Designing a minibinder against a DUF309 protein

A tryptophan stands out in a mostly helical site on this DUF309 domain-containing protein from a Planctomycetota bacterium, with acidic side chains and a hydrophobic patch nearby. The structures and binding outcomes described here are all computed, and none comes from a measurement.

Target sequence, possibly a single domain: MTEAPFRAAVELFNQARYLAAHELFDELWEAVEGGDSDFYKGLVQASIALHHFEEGNLEGAAMLYRGHRRSLAGFLPRHGGVDVARFLEDMQTFLGPVIRREPAPSFEDAPRPKIELR

Starting 80-residue binder: MSAEELVRRLVSGGMTPEELREYLRSQKNSEEFYAVYEEVSDLFKAEINRLREAGDYEAEERVRKASKLFSREFFRVLME

This is the structural model for those sequences.
């Protein structure tokens, strides 16, 4: 079941408001205990990775990108109404070049990653 | 402080959130800052897995809470 706060965080992320999205995902992360903690952590990491990418901190973006993949790996292929497999692919397509030290796409040249809710 | 010592202190409750933030701020501009995050995170993951496999679920939860505190404070300092 997708709660209103989670839906709001997803909407901010999909609007590329990554700093605001990370704050809401962090509040959700704070409130959860147990196994779902890593699910929210991975969404926080993804949000901060894209924020740092926009700010030109590619090393920070790469570290957070690697972390986000590790955090979400246990929730494949879907979790909490989110198509995790698709999200990981979108993030890899967009930020993968940063890891490989290739010219990174601009947001004009490639679609931004989206968190798809069912 | 070594990553192992930091993990030990966080799990034992020997470091307050404020002490953790101060330590992380002192590391923020060093070239090791991101390596600290990844090294500490790997140690937490290994310990969590060990405790779960041993069936010590109370200790596992304690370590998960310390890991969460560390990561949340790290991101907070990173975003300052």

The binder's fourth helix surrounds that tryptophan, target Trp29, with Lys68, Ser71, Arg72 and Phe75. Its third helix lays Tyr34, Tyr37 and Glu38 against target Met63. Each variant mutates the current lead, the best binder design so far.

What happens when Lys45, on the third helix, changes to Trp?

Result: The variant outperforms the start in silico and becomes the current lead. The lysine has no steady partner, whereas tryptophan rests against target Arg70. An aromatic ring plausibly suits arginine better than another positive charge does. Binder Glu61 and Arg64 also gain contacts around target Gly34.

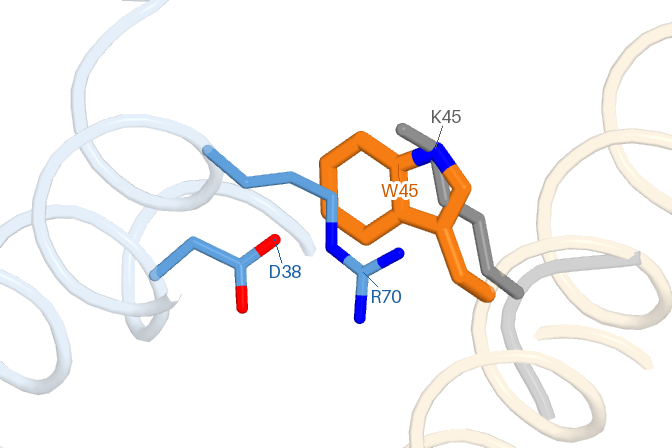
Lys45 to Trp, with the old side chain gray, the new one orange, and target Asp38 and Arg70 blue. Only one of the repeated predictions is pictured each time, with dashes for its possible hydrogen bonds; the discussion ignores those that don't recur across predictions.

What about Tyr37 to His with Leu78 to Phe?

Result: The score is about level, so the current lead stays. Histidine loses the hydrogen bond to target Gln45, while phenylalanine on the fourth helix extends beyond target His52 to Ile48, Gly60, Met63 and Leu64. Loss and gain may cancel.

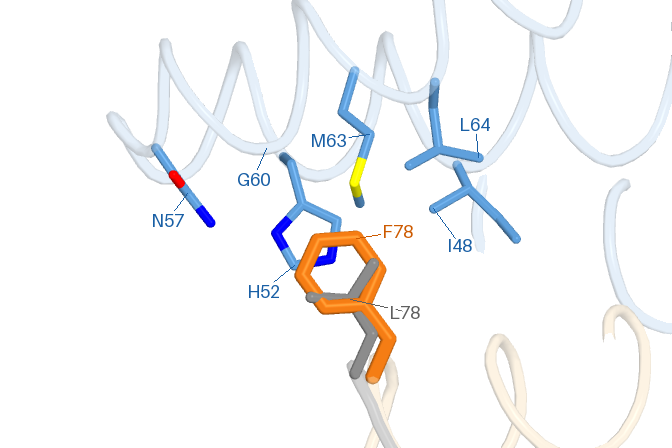
Leu78 to Phe, with target Ile48, His52, Met63 and Leu64.

Does Glu61 to Gln, on the fourth helix, matter?

Result: Predicted binding hardly changes. Glutamine removes a negative charge near target Glu33 but gives up the hydrogen bond to the target's Gly34 backbone, possibly an even trade.

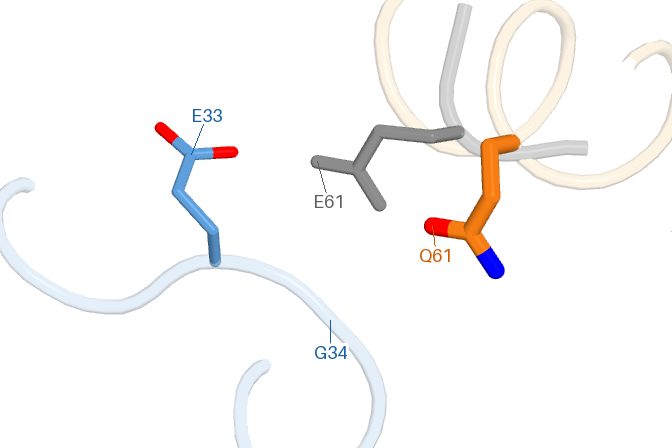
Glu61 to Gln, with target Glu33 and Gly34.

How does Asp42 to Ala, on the third helix, fare?

Result: This is expected to be a much weaker binder. Aspartate forms a salt bridge with target Arg70, and small, uncharged alanine makes no lasting contact. That charge pair appears important.

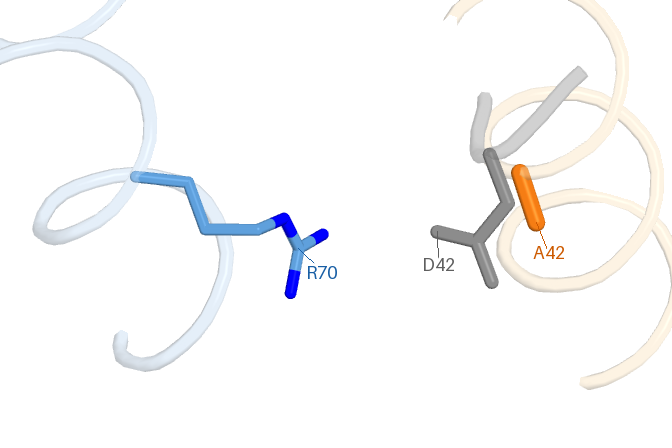
Asp42 to Ala, with target Arg70.

What does Lys68 to Met do?

Result: It is expected to hurt. Lysine donates hydrogen bonds to the target backbone at Trp29, Glu30 and Val32. Methionine touches target Trp29, Ser37, Asp38 and Lys41, but that packing apparently cannot replace the amino group.

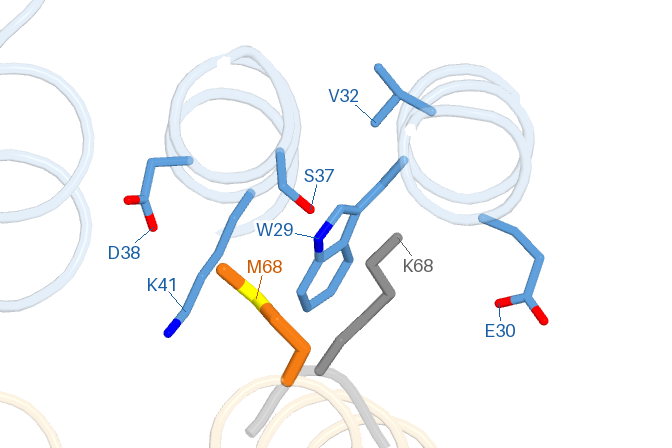
Lys68 to Met, with target Trp29, Glu30, Val32, Ser37, Asp38 and Lys41.

And Ser41 to Tyr, on the third helix?

Result: The variant is far inferior by the score. Serine only grazes target Arg70. Tyrosine lies against it while binder Trp45 loses its contact there, suggesting that the rings compete for space.

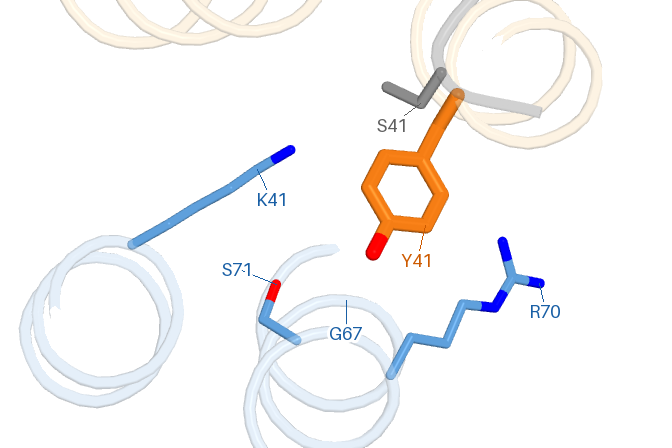
Ser41 to Tyr, with target Lys41, Gly67, Arg70 and Ser71.

What follows from Tyr37 to Trp with Ser67 to Arg?

Result: The pair underperforms badly in silico. In the current lead, Tyr37 bonds to target Gln45 and Ser67 brushes target Lys41. The variant cannot be placed reliably, so crowding by tryptophan and repulsion from arginine are only guesses.

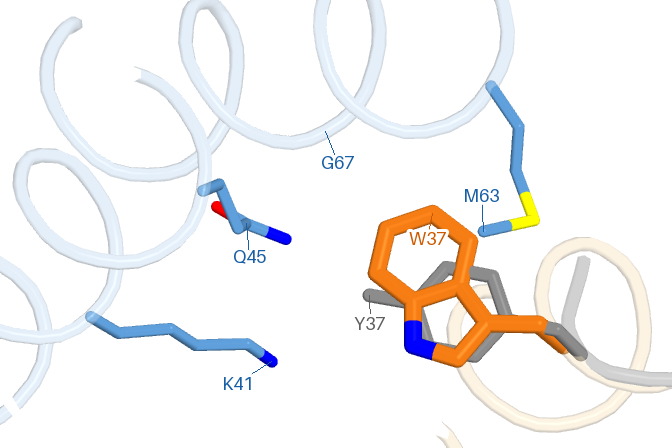
Tyr37 to Trp, overlaid on the earlier design's pose, with target Lys41, Gln45 and Met63.

How does Lys68 to Leu compare?

Result: Much weaker binding is predicted. Leucine meets target Trp29 and Ser37 but, like methionine, cannot hydrogen bond to the backbone there. Both variants point to the value of lysine's polar tip.

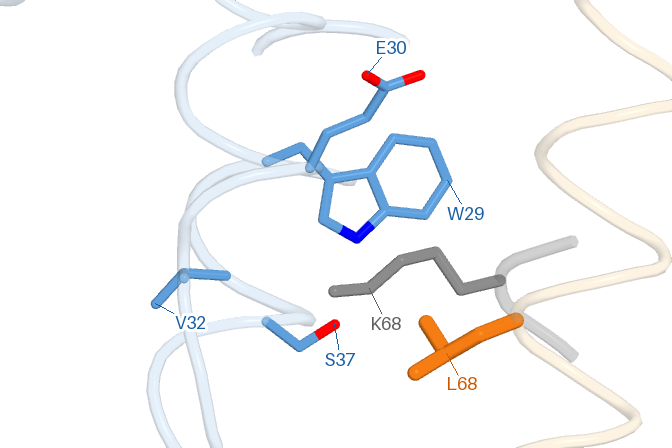
Lys68 to Leu, with target Trp29, Glu30, Val32 and Ser37.

What is the effect of Phe75 to Val?

Result: By the score, it is inferior. Phenylalanine spans target Trp29, Val44, Gln45, Ile48 and Leu64. Valine reaches only Ile48, probably leaving this largely hydrophobic patch underfilled.

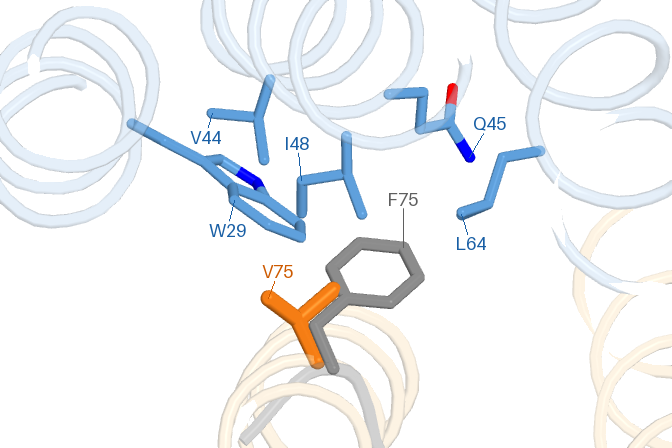
Phe75 to Val, with target Trp29, Val44, Gln45, Ile48 and Leu64.

What comes of Asp42 to Ile with Arg52 to Tyr?

Result: Together they are expected to hurt greatly. Isoleucine cannot keep the salt bridge to target Arg70, and binder Trp45 loses that arginine too. Binder position 52 has no steady contact either way, making position 42 the likelier cause.

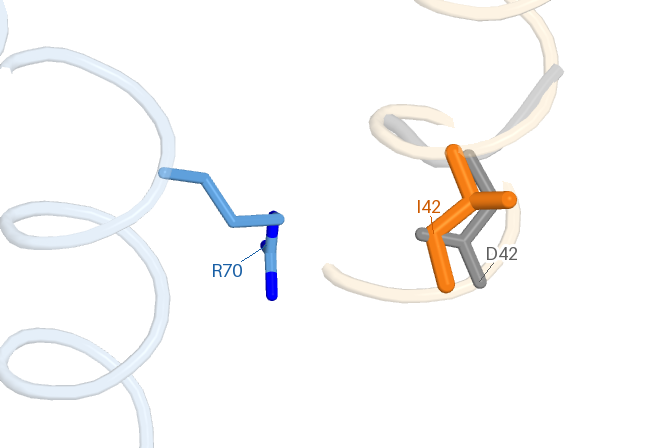
Asp42 to Ile, with target Arg70.

How about Arg72 to Gln with Phe75 to Leu?

Result: The variant underperforms in silico. Glutamine stays against target Trp29 but drops the salt bridges to Asp26 and Glu30. Leucine retains only target Trp29 and Ile48 from the ring's wider footprint. Either loss could be responsible.

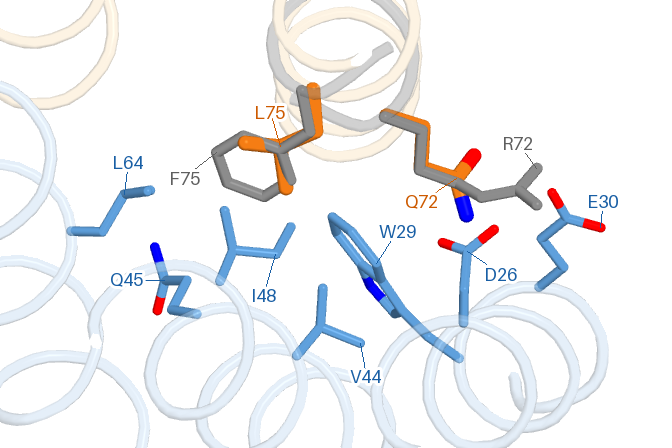
Arg72 to Gln and Phe75 to Leu, with target Asp26, Trp29, Glu30 and Ile48.

What if Asp42 to Ala is paired with Ser71 to Met?

Result: A far weaker binder is expected. Methionine keeps target Trp29 and adds Lys41, but binder positions 42 and 45 both let go of target Arg70. The alanine mutation alone is very costly, so it could account for the outcome.

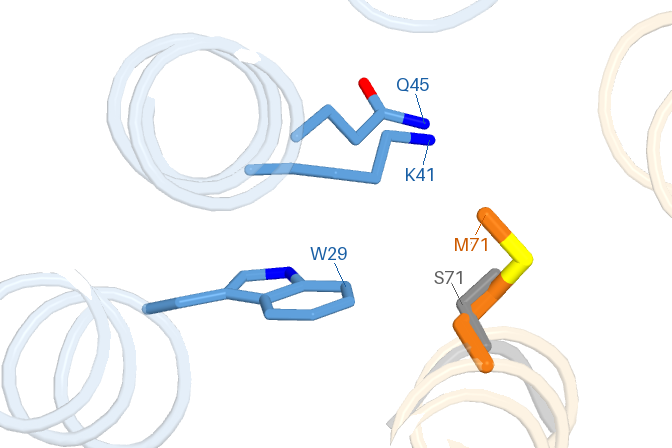
Ser71 to Met, with target Trp29, Lys41 and Gln45.

Where do Tyr34 to Leu and Tyr37 to Lys take the design?

Result: It is markedly inferior by the score. Both new side chains still touch target Met63, but the hydrogen bonds to target Asn57 and Gln45 disappear. Lost rings, lost bonds or the new charge could each contribute.

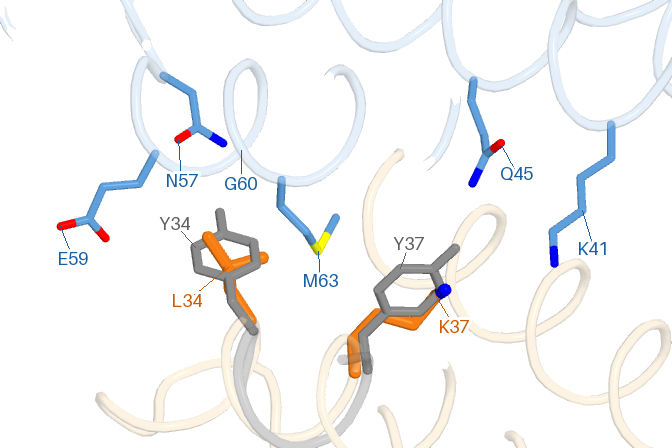
Tyr34 to Leu and Tyr37 to Lys, with target Gln45, Asn57 and Met63.

What do Glu31 to Ser and Leu78 to Ile change?

Result: The variant roughly ties with the current lead in silico and is not kept. Binder position 31, in a loop, has no steady partner before or after. Isoleucine trades target His52 for Leu64, perhaps a comparable contact.

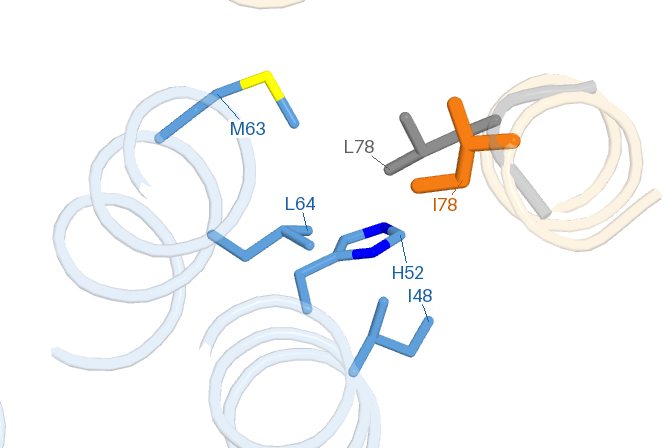
Leu78 to Ile, with target Ile48, His52, Met63 and Leu64.

How does Tyr34 to Asn fare alongside Arg64 to Gln?

Result: The pair is expected neither to help nor to hurt. Asparagine keeps only target Met63, and glutamine loses target Gly34, Gly35 and a salt bridge to Asp38. The contacts do not explain this tolerance, though it hints that Lys37 is the larger problem in the earlier double tyrosine replacement.

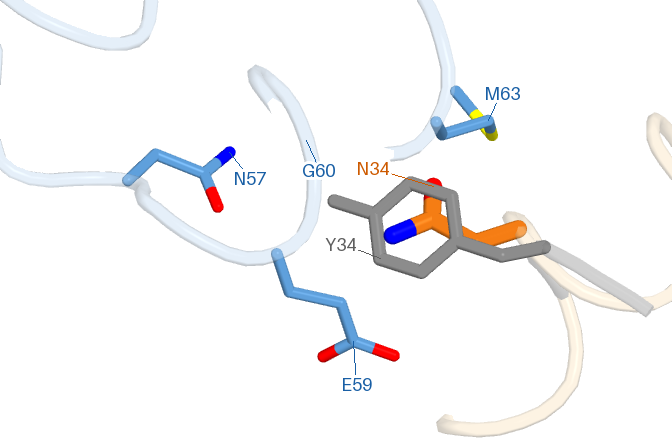
Tyr34 to Asn, with target Asn57, Glu59, Gly60 and Met63.

What about Asp42 to Tyr with Ser67 to Glu?

Result: This is expected to be a weaker binder. Binder positions 42 and 45 again lose target Arg70. The new glutamate pairs with target Lys41, though near the like-charged Asp38, and binder Glu38 picks up target Arg70. These salt bridges may soften the loss.

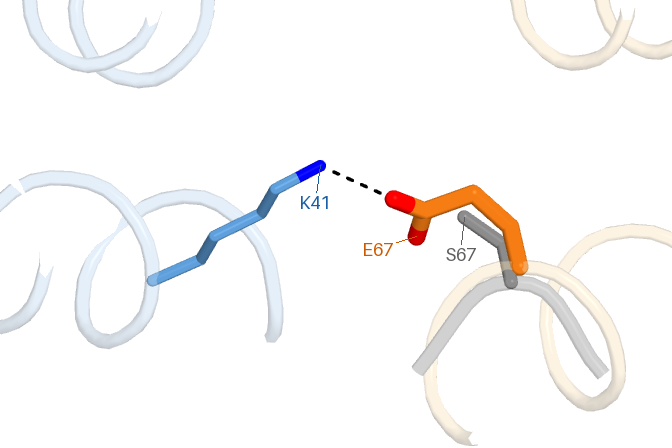
Ser67 to Glu, with target Lys41.

Does Leu78 to Val make a difference?

Result: It underperforms in silico. Valine still touches target His52, and the contacts lost around target Gly34 also vanish in neutral variants. A shorter side chain may bury less surface, but the contacts offer no clear explanation.

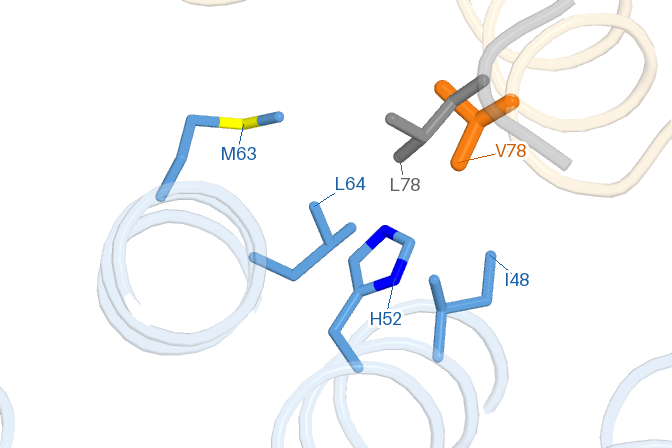
Leu78 to Val, with target Ile48, His52, Met63 and Leu64.

What happens with Trp45 to Tyr and Glu61 to Lys?

Result: The score is about the same, and the current lead stays. Tyrosine keeps the contact with target Arg70, suggesting that another aromatic ring can serve. Lysine loses the bond to target Gly34 but also removes the like charge near target Glu33.

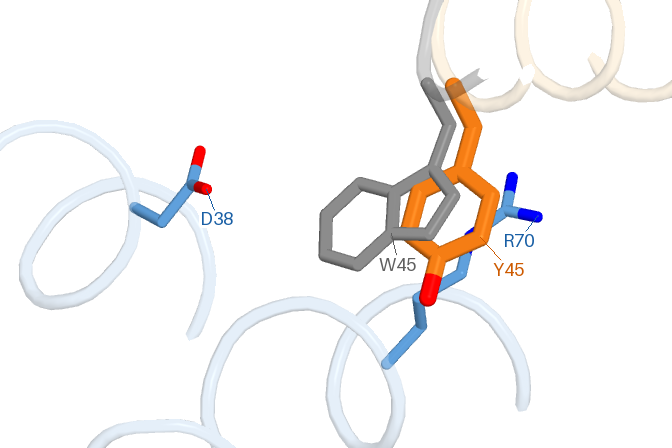
Trp45 to Tyr, with target Asp38 and Arg70.

And Ser41 to Asp with Met79 to Leu?

Result: The variant is superior by the score and becomes the current lead. Where serine only skims target Arg70, aspartate forms salt bridges with both it and target Lys41. On the fourth helix, leucine keeps target Leu19 and Ile48 and exchanges His51 and His52 for His22. The charge pairs are a plausible cause, but neither mutation is tested alone.

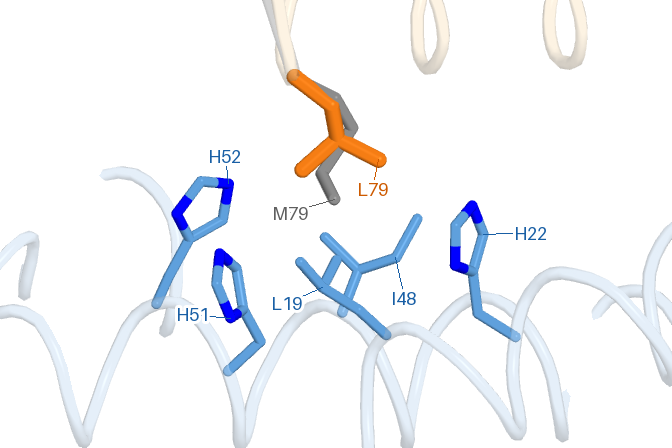
Met79 to Leu, with target Leu19, His22, Ile48, His51 and His52.

The best design overall carries Lys45 to Trp, Ser41 to Asp and Met79 to Leu, and is expected to be a much stronger binder than the start.

Final sequence: MSAEELVRRLVSGGMTPEELREYLRSQKNSEEFYAVYEEVDDLFWAEINRLREAGDYEAEERVRKASKLFSREFFRVLLE

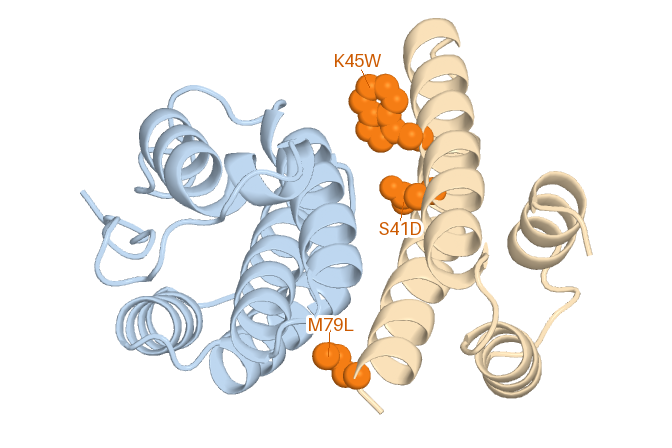
The final complex, with the target pale blue, the binder pale orange and the mutated side chains as orange spheres.

The predictions favor a third helix that surrounds target Arg70 with acidic and aromatic side chains: aspartate at binder position 42, probably another at 41, and tryptophan or perhaps tyrosine at 45. Every variant lacking Asp42 falls behind, as does the one with a bulky ring at 41. Tyr37, bonded to target Gln45, looks worth keeping, although it is never mutated alone.

On the fourth helix, they favor Lys68 for hydrogen bonds to the backbone around target Trp29, Phe75 to fill the hydrophobic patch, and probably Arg72 to pair with target Asp26 and Glu30. Binder positions 78 and 79 suit hydrophobic side chains such as leucine, while 31, 34, 61 and 64 appear more forgiving. The changes to avoid on this helix, by these predictions, are a nonpolar side chain at 68 and one as small as valine at 75 or 78.